# A nanobody against a clostridial Hpt domain

The starting design is a nanobody (VHH) that sits across the helices and N-terminal loop of its target, an Hpt domain-containing protein from Clostridia.

Target sequence: MERFMGNEALLERMLKKFTQSNVQETLEEAVKNQDSKAALEASHTLKGMTANLSMSELTGLYTRQVEFLRSEDEESAFGLMEEITEEYQRMVQKILDTPW

Starting nanobody: EVQLVESGGGLVKPGGSLRLSCAASGFTIDNAVLFWFRQAPGKEREFVSAIAFLDLTEYADSVKGRFTISRDNAKNSLYLQMNSLRAEDTAVYYCVTYIVRGGRLTYYWGQGTLVTVSS

The predicted pose of the binder on its target:
Amino acid sequence: MERFMGNEALLERMLKKFTQSNVQETLEEAVKNQDSKAALEASHTLKGMTANLSMSELTGLYTRQVEFLRSEDEESAFGLMEEITEEYQRMVQKILDTPW
Amino acid sequence: EVQLVESGGGLVKPGGSLRLSCAASGFTIDNAVLFWFRQAPGKEREFVSAIAFLDLTEYADSVKGRFTISRDNAKNSLYLQMNSLRAEDTAVYYCVTYIVRGGRLTYYWGQGTLVTVSS
């Protein structure tokens, strides 16, 4: 909370926006359709969002996925989806269970 | 080398408008969390506005409806459009960001640009 220079309202709105956004769904659809360009765009956005929320495990996963996609290693990039989906759901549930 | 450089400050009459700019270098702003803070003489720094991912914006109550924060990812720049300026808006305005490394936030501040609202 002090990490936002006392602006807890901004942090709360960022967390809510994260849970309400469809960017993870966009990533999942892109992977299903083997659309590496769309996957890269979504994964890069999620990397930035999670980094700014200090979600280090998700940020690490999206960082690796972005690196694989940029090196055109689709198999490795899409192979991360099970871990990504599990950790994403865990973090969303954690946010939803937080009393505001 | 993260740097933030503000510009666009000046003298303006009450009711007037100014647009502040902040040129960022050493990082890209497209997913960053960026702030405007201000400090009037003899006062503590106060939050003015913020922009975050997915164009989430926040404003201090004292500036809502008069100030608009925005960014231009192509120019790697942050802006503050200030309308209906009042004497109490007189302050040095700072562009601020943070970068997370190893779970810790490091804040970077610009040098500030002076806005004076006076008859």

All structures and outcomes here are a model's predictions, plausible but untested by experiment. Numbering is sequential along each chain, not by an antibody scheme, and residues are the binder's unless marked as the target's.

CDR2 lays A52, F53, L54 and L56 against a helical surface around target M14, K17 and M49, while E58 pairs with target R13. In CDR1, N31 and V33 meet target N52. Y98, L105 and Y107 of CDR3 engage the target's N-terminal loop, where F35 and the framework residues F37 and W109 gather around target M5. Each variant is made from the best design so far, called the parent.

## Variant 1

L54->Y enlarges a leucine resting on target K17 and M49. Y98->T and Y107->W replace tyrosines that contact target F4 and M5, respectively, and hydrogen-bond to the target's backbone.

Predicted affinity is far lower. The variant cannot be placed reliably, so its contacts are unknown. Losing both CDR3 tyrosines may loosen the hold on the target's backbone.

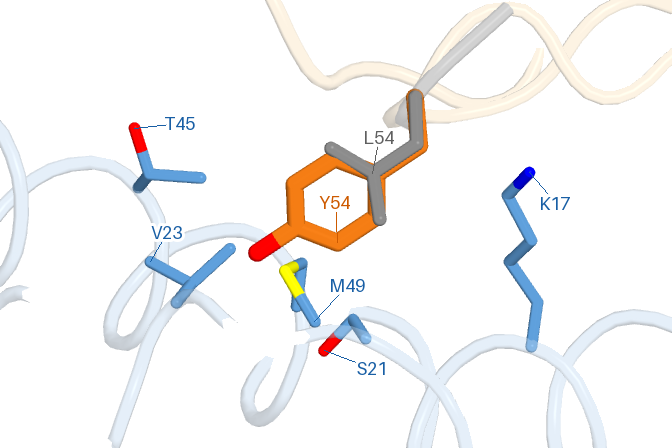
L54->Y on the parent's pose near target K17 and M49, with the old side chain gray, the new one orange and target residues blue. In every panel, a dashed line is a polar contact in that particular model; some don't hold up in repeat predictions, and the text doesn't count them.

## Variant 2

V33->A trims a side chain lying against target M14 and N52. Y98->N removes the ring beside target F4, and G103->E adds charge at a CDR3 position with no lasting contact.

The result is a large predicted loss. A33 and N98 only graze the target, and Y107 loses its hydrogen bond to the backbone of target R3. The smaller side chains probably leave the interface underfilled, despite new contacts from F35 and V96.

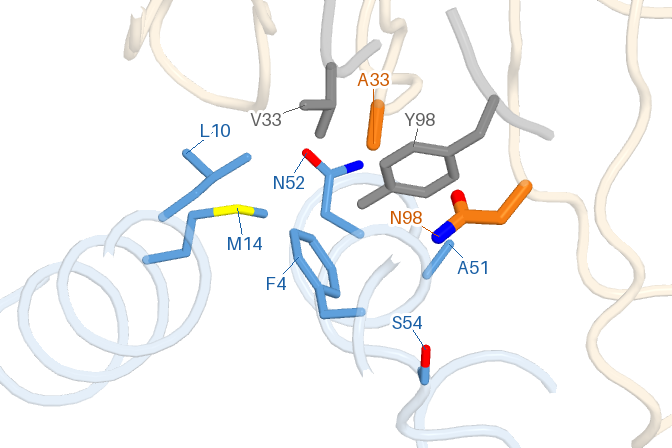
V33->A and Y98->N near target F4, M14 and N52.

## Variant 3

L54->Y again replaces the leucine on target K17 and M49. Y98->R changes the residue linking target F4 and N52, while G102->N lies off the interface.

These edits are predicted to impair binding. R98 preserves the tyrosine's contacts and Y54 hydrogen-bonds to target S21, but positions 53 and 54 both lose target K17, which now meets L56. The bulkier ring may disturb how CDR2 fits the helices.

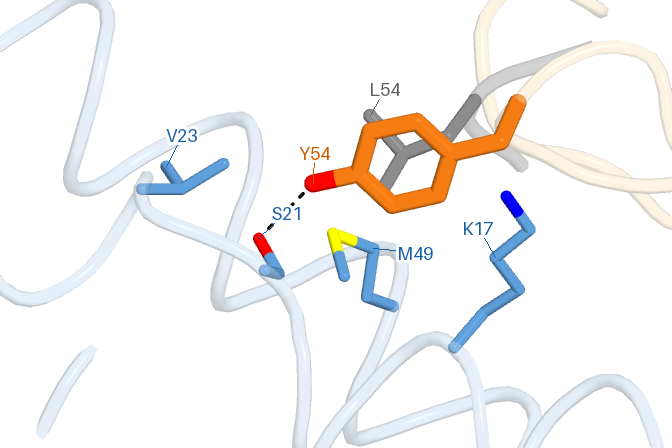
L54->Y among target K17, S21 and M49.

## Variant 4

A32->D puts an acid where alanine grazes target N52. Y98->R replaces the tyrosine between target F4 and N52, and L105->P removes a leucine lying against target R3.

Predicted affinity is about the same, and the parent stays. R98 contacts target F4 and hydrogen-bonds to both the backbone and side chain of target N52, while P105 loses touch with the target. A long polar side chain can apparently stand in for Y98, although gains and losses may be cancelling.

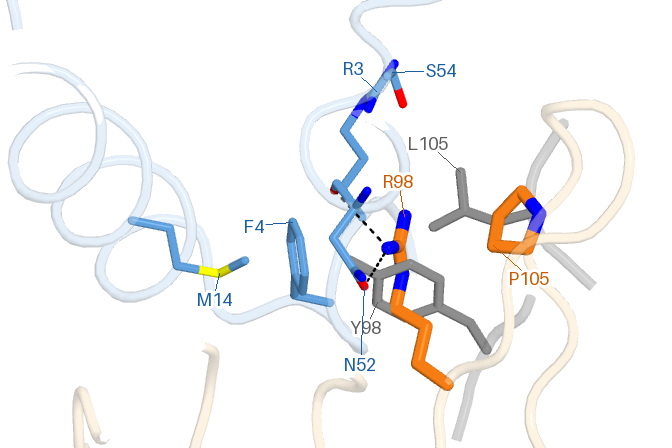
Y98->R and L105->P near target R3, F4 and N52.

## Variant 5

E58->D shortens the acid paired with target R13. A32->Y enlarges the alanine near target N52, and R104->V changes a CDR3 residue with no steady partner.

Predicted affinity is lower. D58 keeps the salt bridge and adds a hydrogen bond to target N7, while Y32 remains peripheral. F35 loses target L10 as V96 gains target M5. These contacts do not clearly explain the decline.

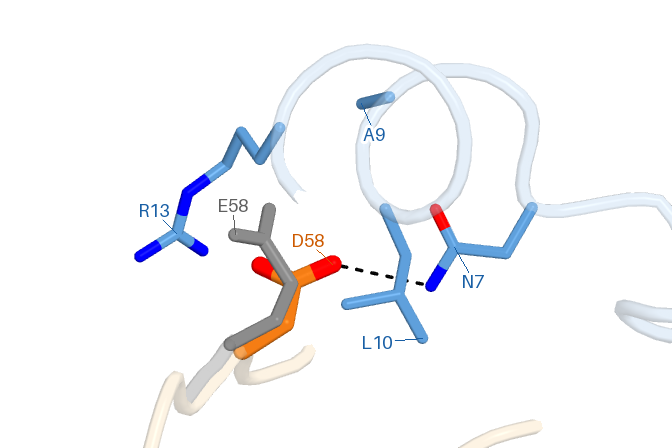
E58->D beside target N7, L10 and R13.

## Variant 6

F35->I removes a ring touching target M5 and L10. Y98->F deletes the hydroxyl that bonds to the backbone of target N52, and A32->V enlarges an alanine skimming that same residue.

A large predicted loss follows, with no dependable model of the complex. Isoleucine may cover the nonpolar patch less well, and phenylalanine cannot supply the hydrogen bond, but the effects cannot be separated.

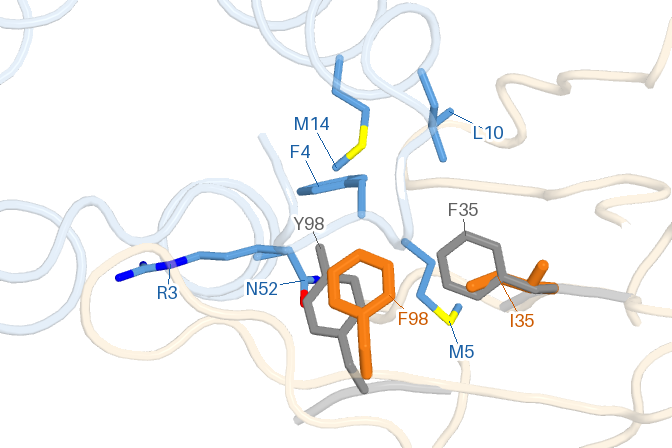
Y98->F and F35->I on the parent's pose, near target F4, M5, L10 and N52.

## Variant 7

F35->Y adds a hydroxyl to the ring on target M5 and L10. A52->V adds bulk against target M14, and Y98->H shortens the residue spanning target F4 and N52.

The combination is predicted to diminish binding sharply. V52 still meets target M14, but Y35 makes no lasting contact and H98 only brushes target N52. The hydroxyl may be unwelcome in a nonpolar site, and histidine may lack the reach.

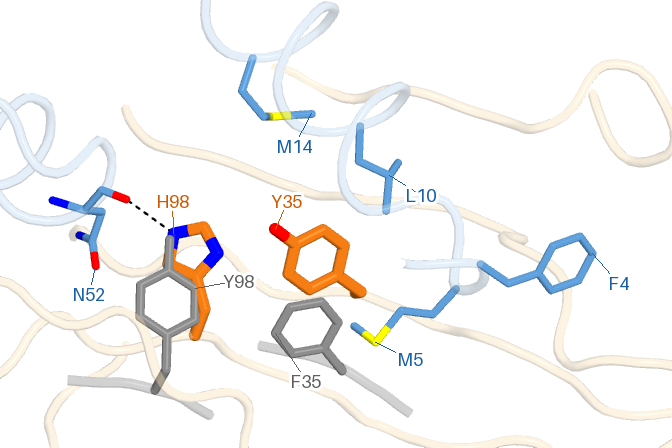
Y98->H and F35->Y near target F4, M5, L10 and N52.

## Variant 8

E58->N shortens and neutralizes the partner of target R13. V100->I enlarges a residue skimming target A51 and S54, and G103->I replaces a glycine clear of the target.

Predicted affinity falls. N58 hydrogen-bonds to target N7 and R13, while the isoleucines add little contact. Y98 leaves target F4 and bonds to the side chain of target N52 instead of its backbone, a shift that may contribute to the loss.

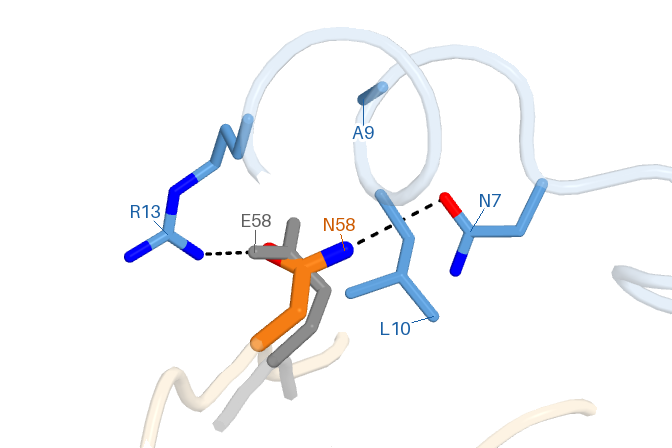
E58->N beside target N7 and R13.

## Variant 9

N31->D adds charge to a residue contacting target G48 and N52. E58->Q neutralizes the partner of target R13, and Y98->E puts an acid in place of the ring between target F4 and N52.

The edits are predicted to improve binding, and this variant becomes the parent. E98 lies against target R3 and F4, forming a salt bridge with the first and a hydrogen bond to the backbone of the second. Q58 trades its salt bridge for a hydrogen bond to target N7 and contact with target L10, while D31 keeps the earlier contacts. Glutamate plausibly suits a loop offering both a positive charge and a backbone amide, though the three edits share the credit.

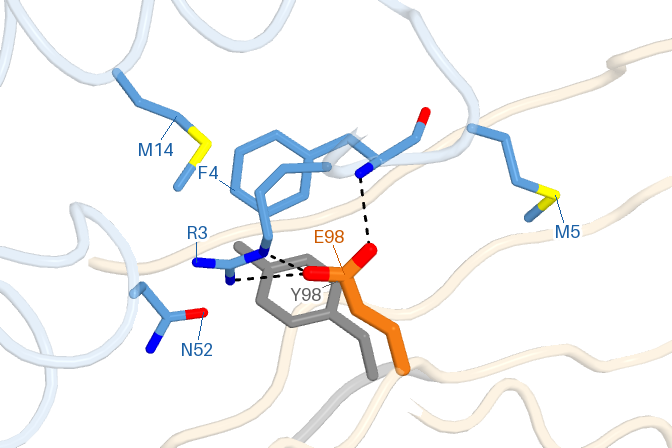
Y98->E near target R3, F4 and N52.

## Variant 10

L54->I moves the branch point of the side chain on target K17 and M49. V96->I enlarges a valine touching target M5, and E98->V removes the acid paired with target R3.

Predicted affinity is much lower, and no reliable arrangement emerges. Valine can make neither of glutamate's polar bonds, a likely cause, although either isoleucine could also fit poorly.

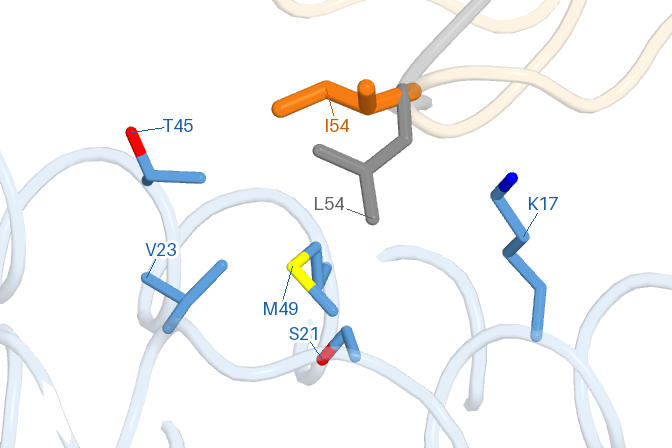
L54->I on the parent's pose, near target K17 and M49.

## Variant 11

Y107->F removes the hydroxyl from a residue that hydrogen-bonds to the backbone of target E2, F4 and M5. E98->V again removes the partner of target R3, and A32->H enlarges the alanine near target N52.

This is predicted to impair binding severely. The binder's placement is uncertain, but stripping polar groups from both CDR3 positions probably releases the target's N-terminal loop.

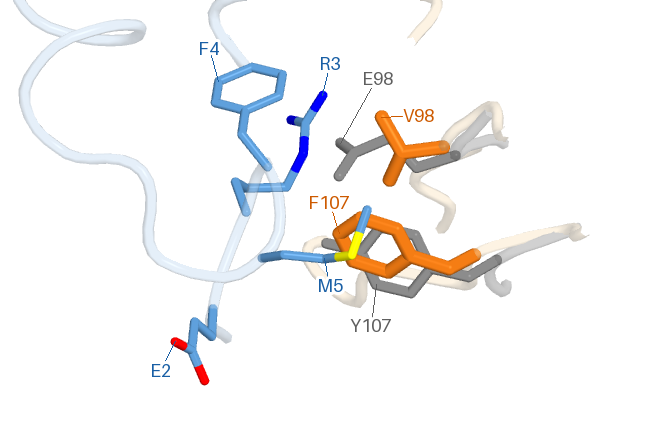
Y107->F and E98->V on the parent's pose, along target E2, R3, F4 and M5.

## Variant 12

F53->I removes a ring nestled among target M14, K17, M49, N52 and L53. E98->Y replaces the acid at target R3 and F4, and Y107->V shortens the tyrosine on target M5 and the neighboring backbone.

The predicted loss is large, and the new contacts cannot be assigned. The edits may weaken the hold on helices and loop at once.

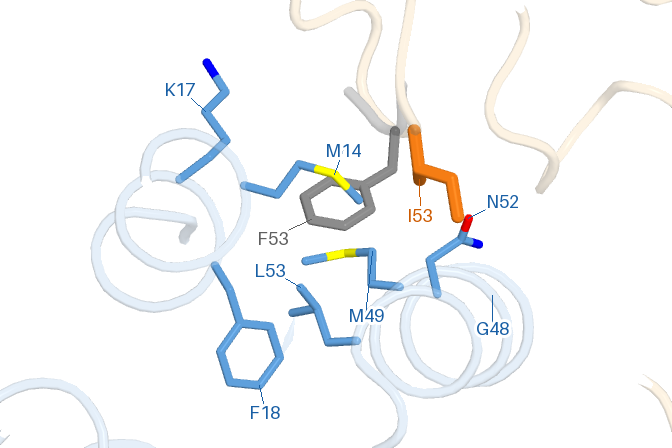
F53->I on the parent's pose, among target M14, K17, M49 and L53.

## Variant 13

L56->E puts an acid where leucine lies along target R13, M14 and K17. E98->F and Y107->W replace residues hydrogen-bonded to the target's N-terminal backbone.

Predicted affinity drops steeply, leaving no trustworthy pose. Although E56 could be near positive charges, any attraction probably fails to offset the loss of leucine's nonpolar surface and the CDR3 polar bonds.

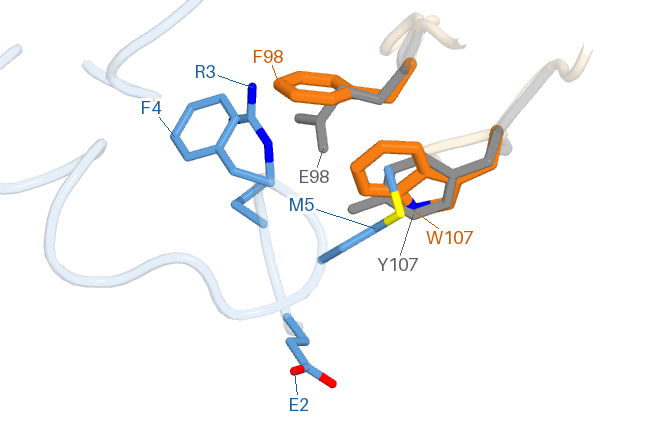
Y107->W and E98->F on the parent's pose, along target E2, R3, F4 and M5.

## Variant 14

A32->H and V100->Y enlarge residues that only brush target N52 and R3, respectively. L105->V shortens a leucine touching target M1 and R3.

Predicted affinity is higher, and all three edits pass into the new parent. Y100 rests against target R3 and S54, V105 keeps target M1, and H32 remains marginal. In CDR1, D31 leaves target G48 for target A51 and a salt bridge with target K47, and the backbone of D30 bonds to target N52. The gain may come from tyrosine's greater reach, the CDR1 adjustment, or both.

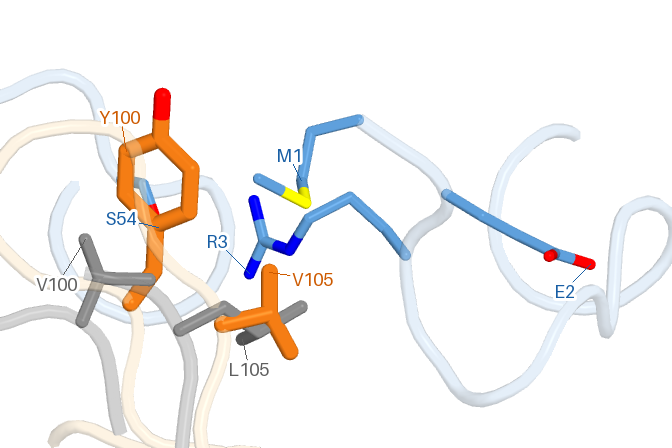
L105->V and V100->Y near target M1, R3 and S54, with the earlier binder laid onto the variant's pose.

## Variant 15

F53->Y adds a hydroxyl within the pocket lined by target M14, F18, M49 and L53. Y107->R replaces the ring on target F4 and M5, and H32->D changes a residue skimming target N52.

The outcome is a large predicted loss. Y53 bonds to the backbone of target M14 but loses target F18. R107 reaches target M1 and E2 without the tyrosine's backbone bonds, and D31 loses its salt bridge. The new bonds apparently do not repay those surrendered.

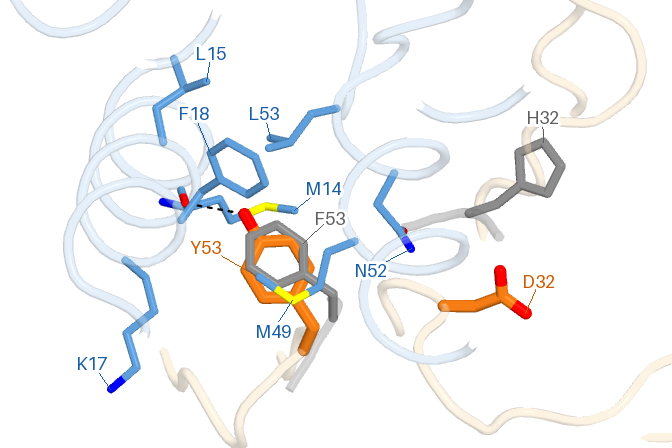
F53->Y and H32->D near target M14, F18 and N52.

## Variant 16

E98->L swaps the acid holding target R3 and F4 for a nonpolar side chain of similar size. H32->N and G103->K change residues that graze target N52 and M1, respectively.

These edits are predicted to diminish binding greatly. L98 has no steady partner, N32 and K103 make only glancing contact, and D31 loses target K47 and A51. This suggests that bulk alone is insufficient at position 98, though the CDR1 change may also matter.

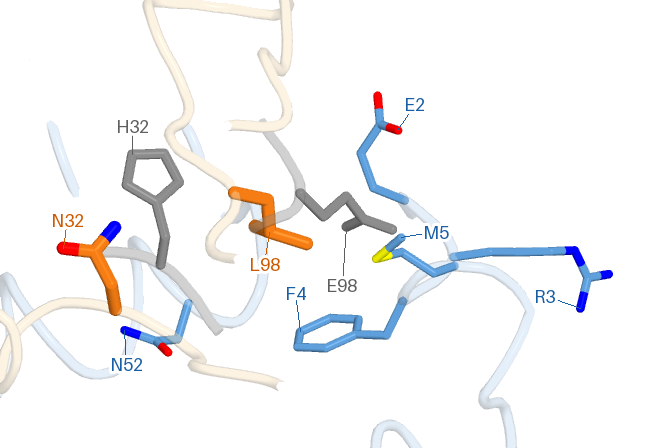
E98->L and H32->N near target R3, F4 and N52.

## Variant 17

Within CDR2, A52->Q lengthens the alanine against target M14, F53->M replaces the ring in the neighboring pocket, and L56->Y enlarges the leucine along target R13, M14 and K17.

Predicted affinity is far lower, and the model settles on no clear placement. Glutamine and tyrosine may crowd the helix, while flexible methionine may fill the pocket less well than a ring.

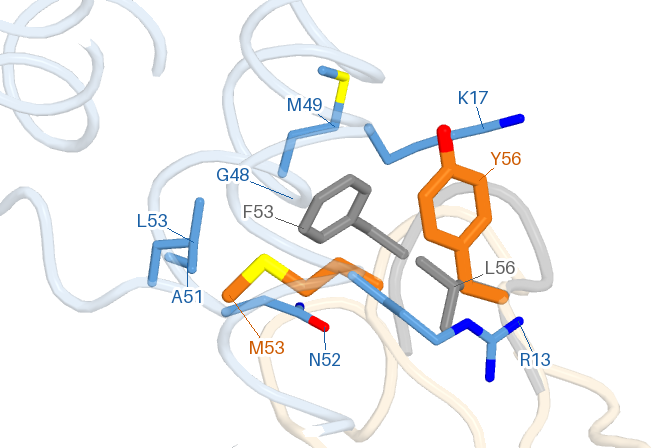
F53->M and L56->Y on the parent's pose, near target R13, K17 and M49.

## Variant 18

D31->N, Q58->E and E98->Y restore three starting residues. In the parent, D31 pairs with target K47, Q58 meets target N7 and L10, and E98 pairs with target R3.

The reversal brings a large predicted loss. E58 regains its salt bridge with target R13, but those with target K47 and R3 disappear. Y98 turns to target N52, and V33 and F35 lose target F4. This supports the value of D31, Q58 and E98 as a set without ranking them.

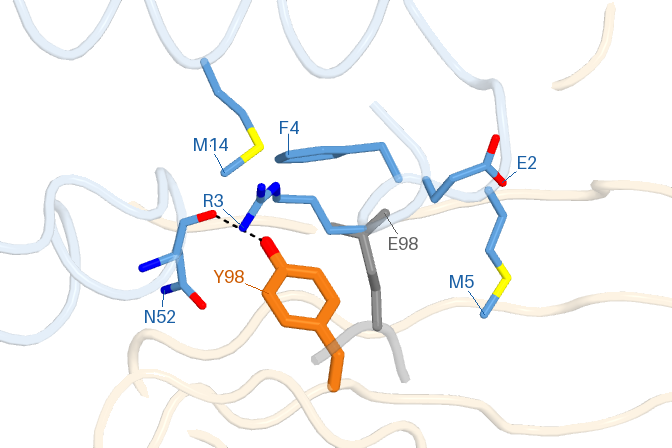
E98->Y near target R3, F4 and N52.

## What the target wants from a binder

The best design is variant 14, whose predicted affinity is far higher than the starting design's and whose interface is modelled with confidence. It carries N31->D, A32->H, E58->Q, Y98->E, V100->Y and L105->V.

Final nanobody: EVQLVESGGGLVKPGGSLRLSCAASGFTIDDHVLFWFRQAPGKEREFVSAIAFLDLTQYADSVKGRFTISRDNAKNSLYLQMNSLRAEDTAVYYCVTEIYRGGRVTYYWGQGTLVTVSS

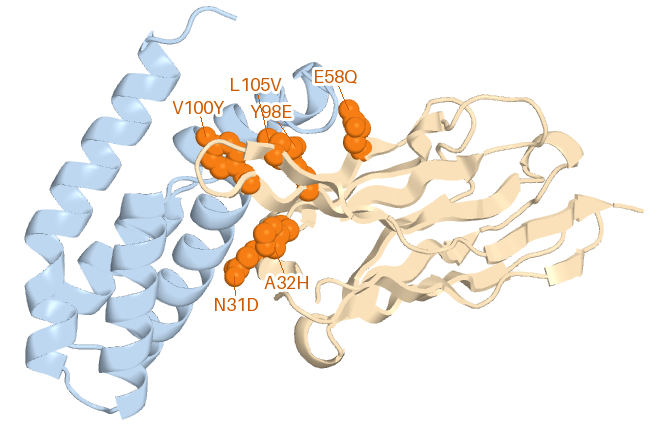
The final complex, with the target pale blue, the binder pale orange and side chains that differ from the start as orange spheres.

Because edits always came in groups, preferences at single positions are inferences. At the target's N-terminal loop, the predictions favor side chains that combine packing with polar bonds: glutamate at 98 for target R3 and the adjacent backbone, and tyrosine at 107 for target F4 and M5. V33, F35 and F37 supply nonpolar cover, and Y100 extends the contact to target S54.

On the helices, they favor a closely fitted hydrophobic CDR2, with a small A52, phenylalanine at 53 in the pocket around target M14 and M49, and leucines at 54 and 56. At the edges, they favor aspartate at 31 facing target K47, glutamine at 58 by target N7, and binder backbone groups that hydrogen-bond to target N52.

The predictions disfavor short or nonpolar residues at 98, replacement of Y107, hydroxyls on F35 or F53, and extra bulk in CDR2. Several variants gain a hydrogen bond yet lose predicted affinity, so each new contact must be weighed against those it displaces.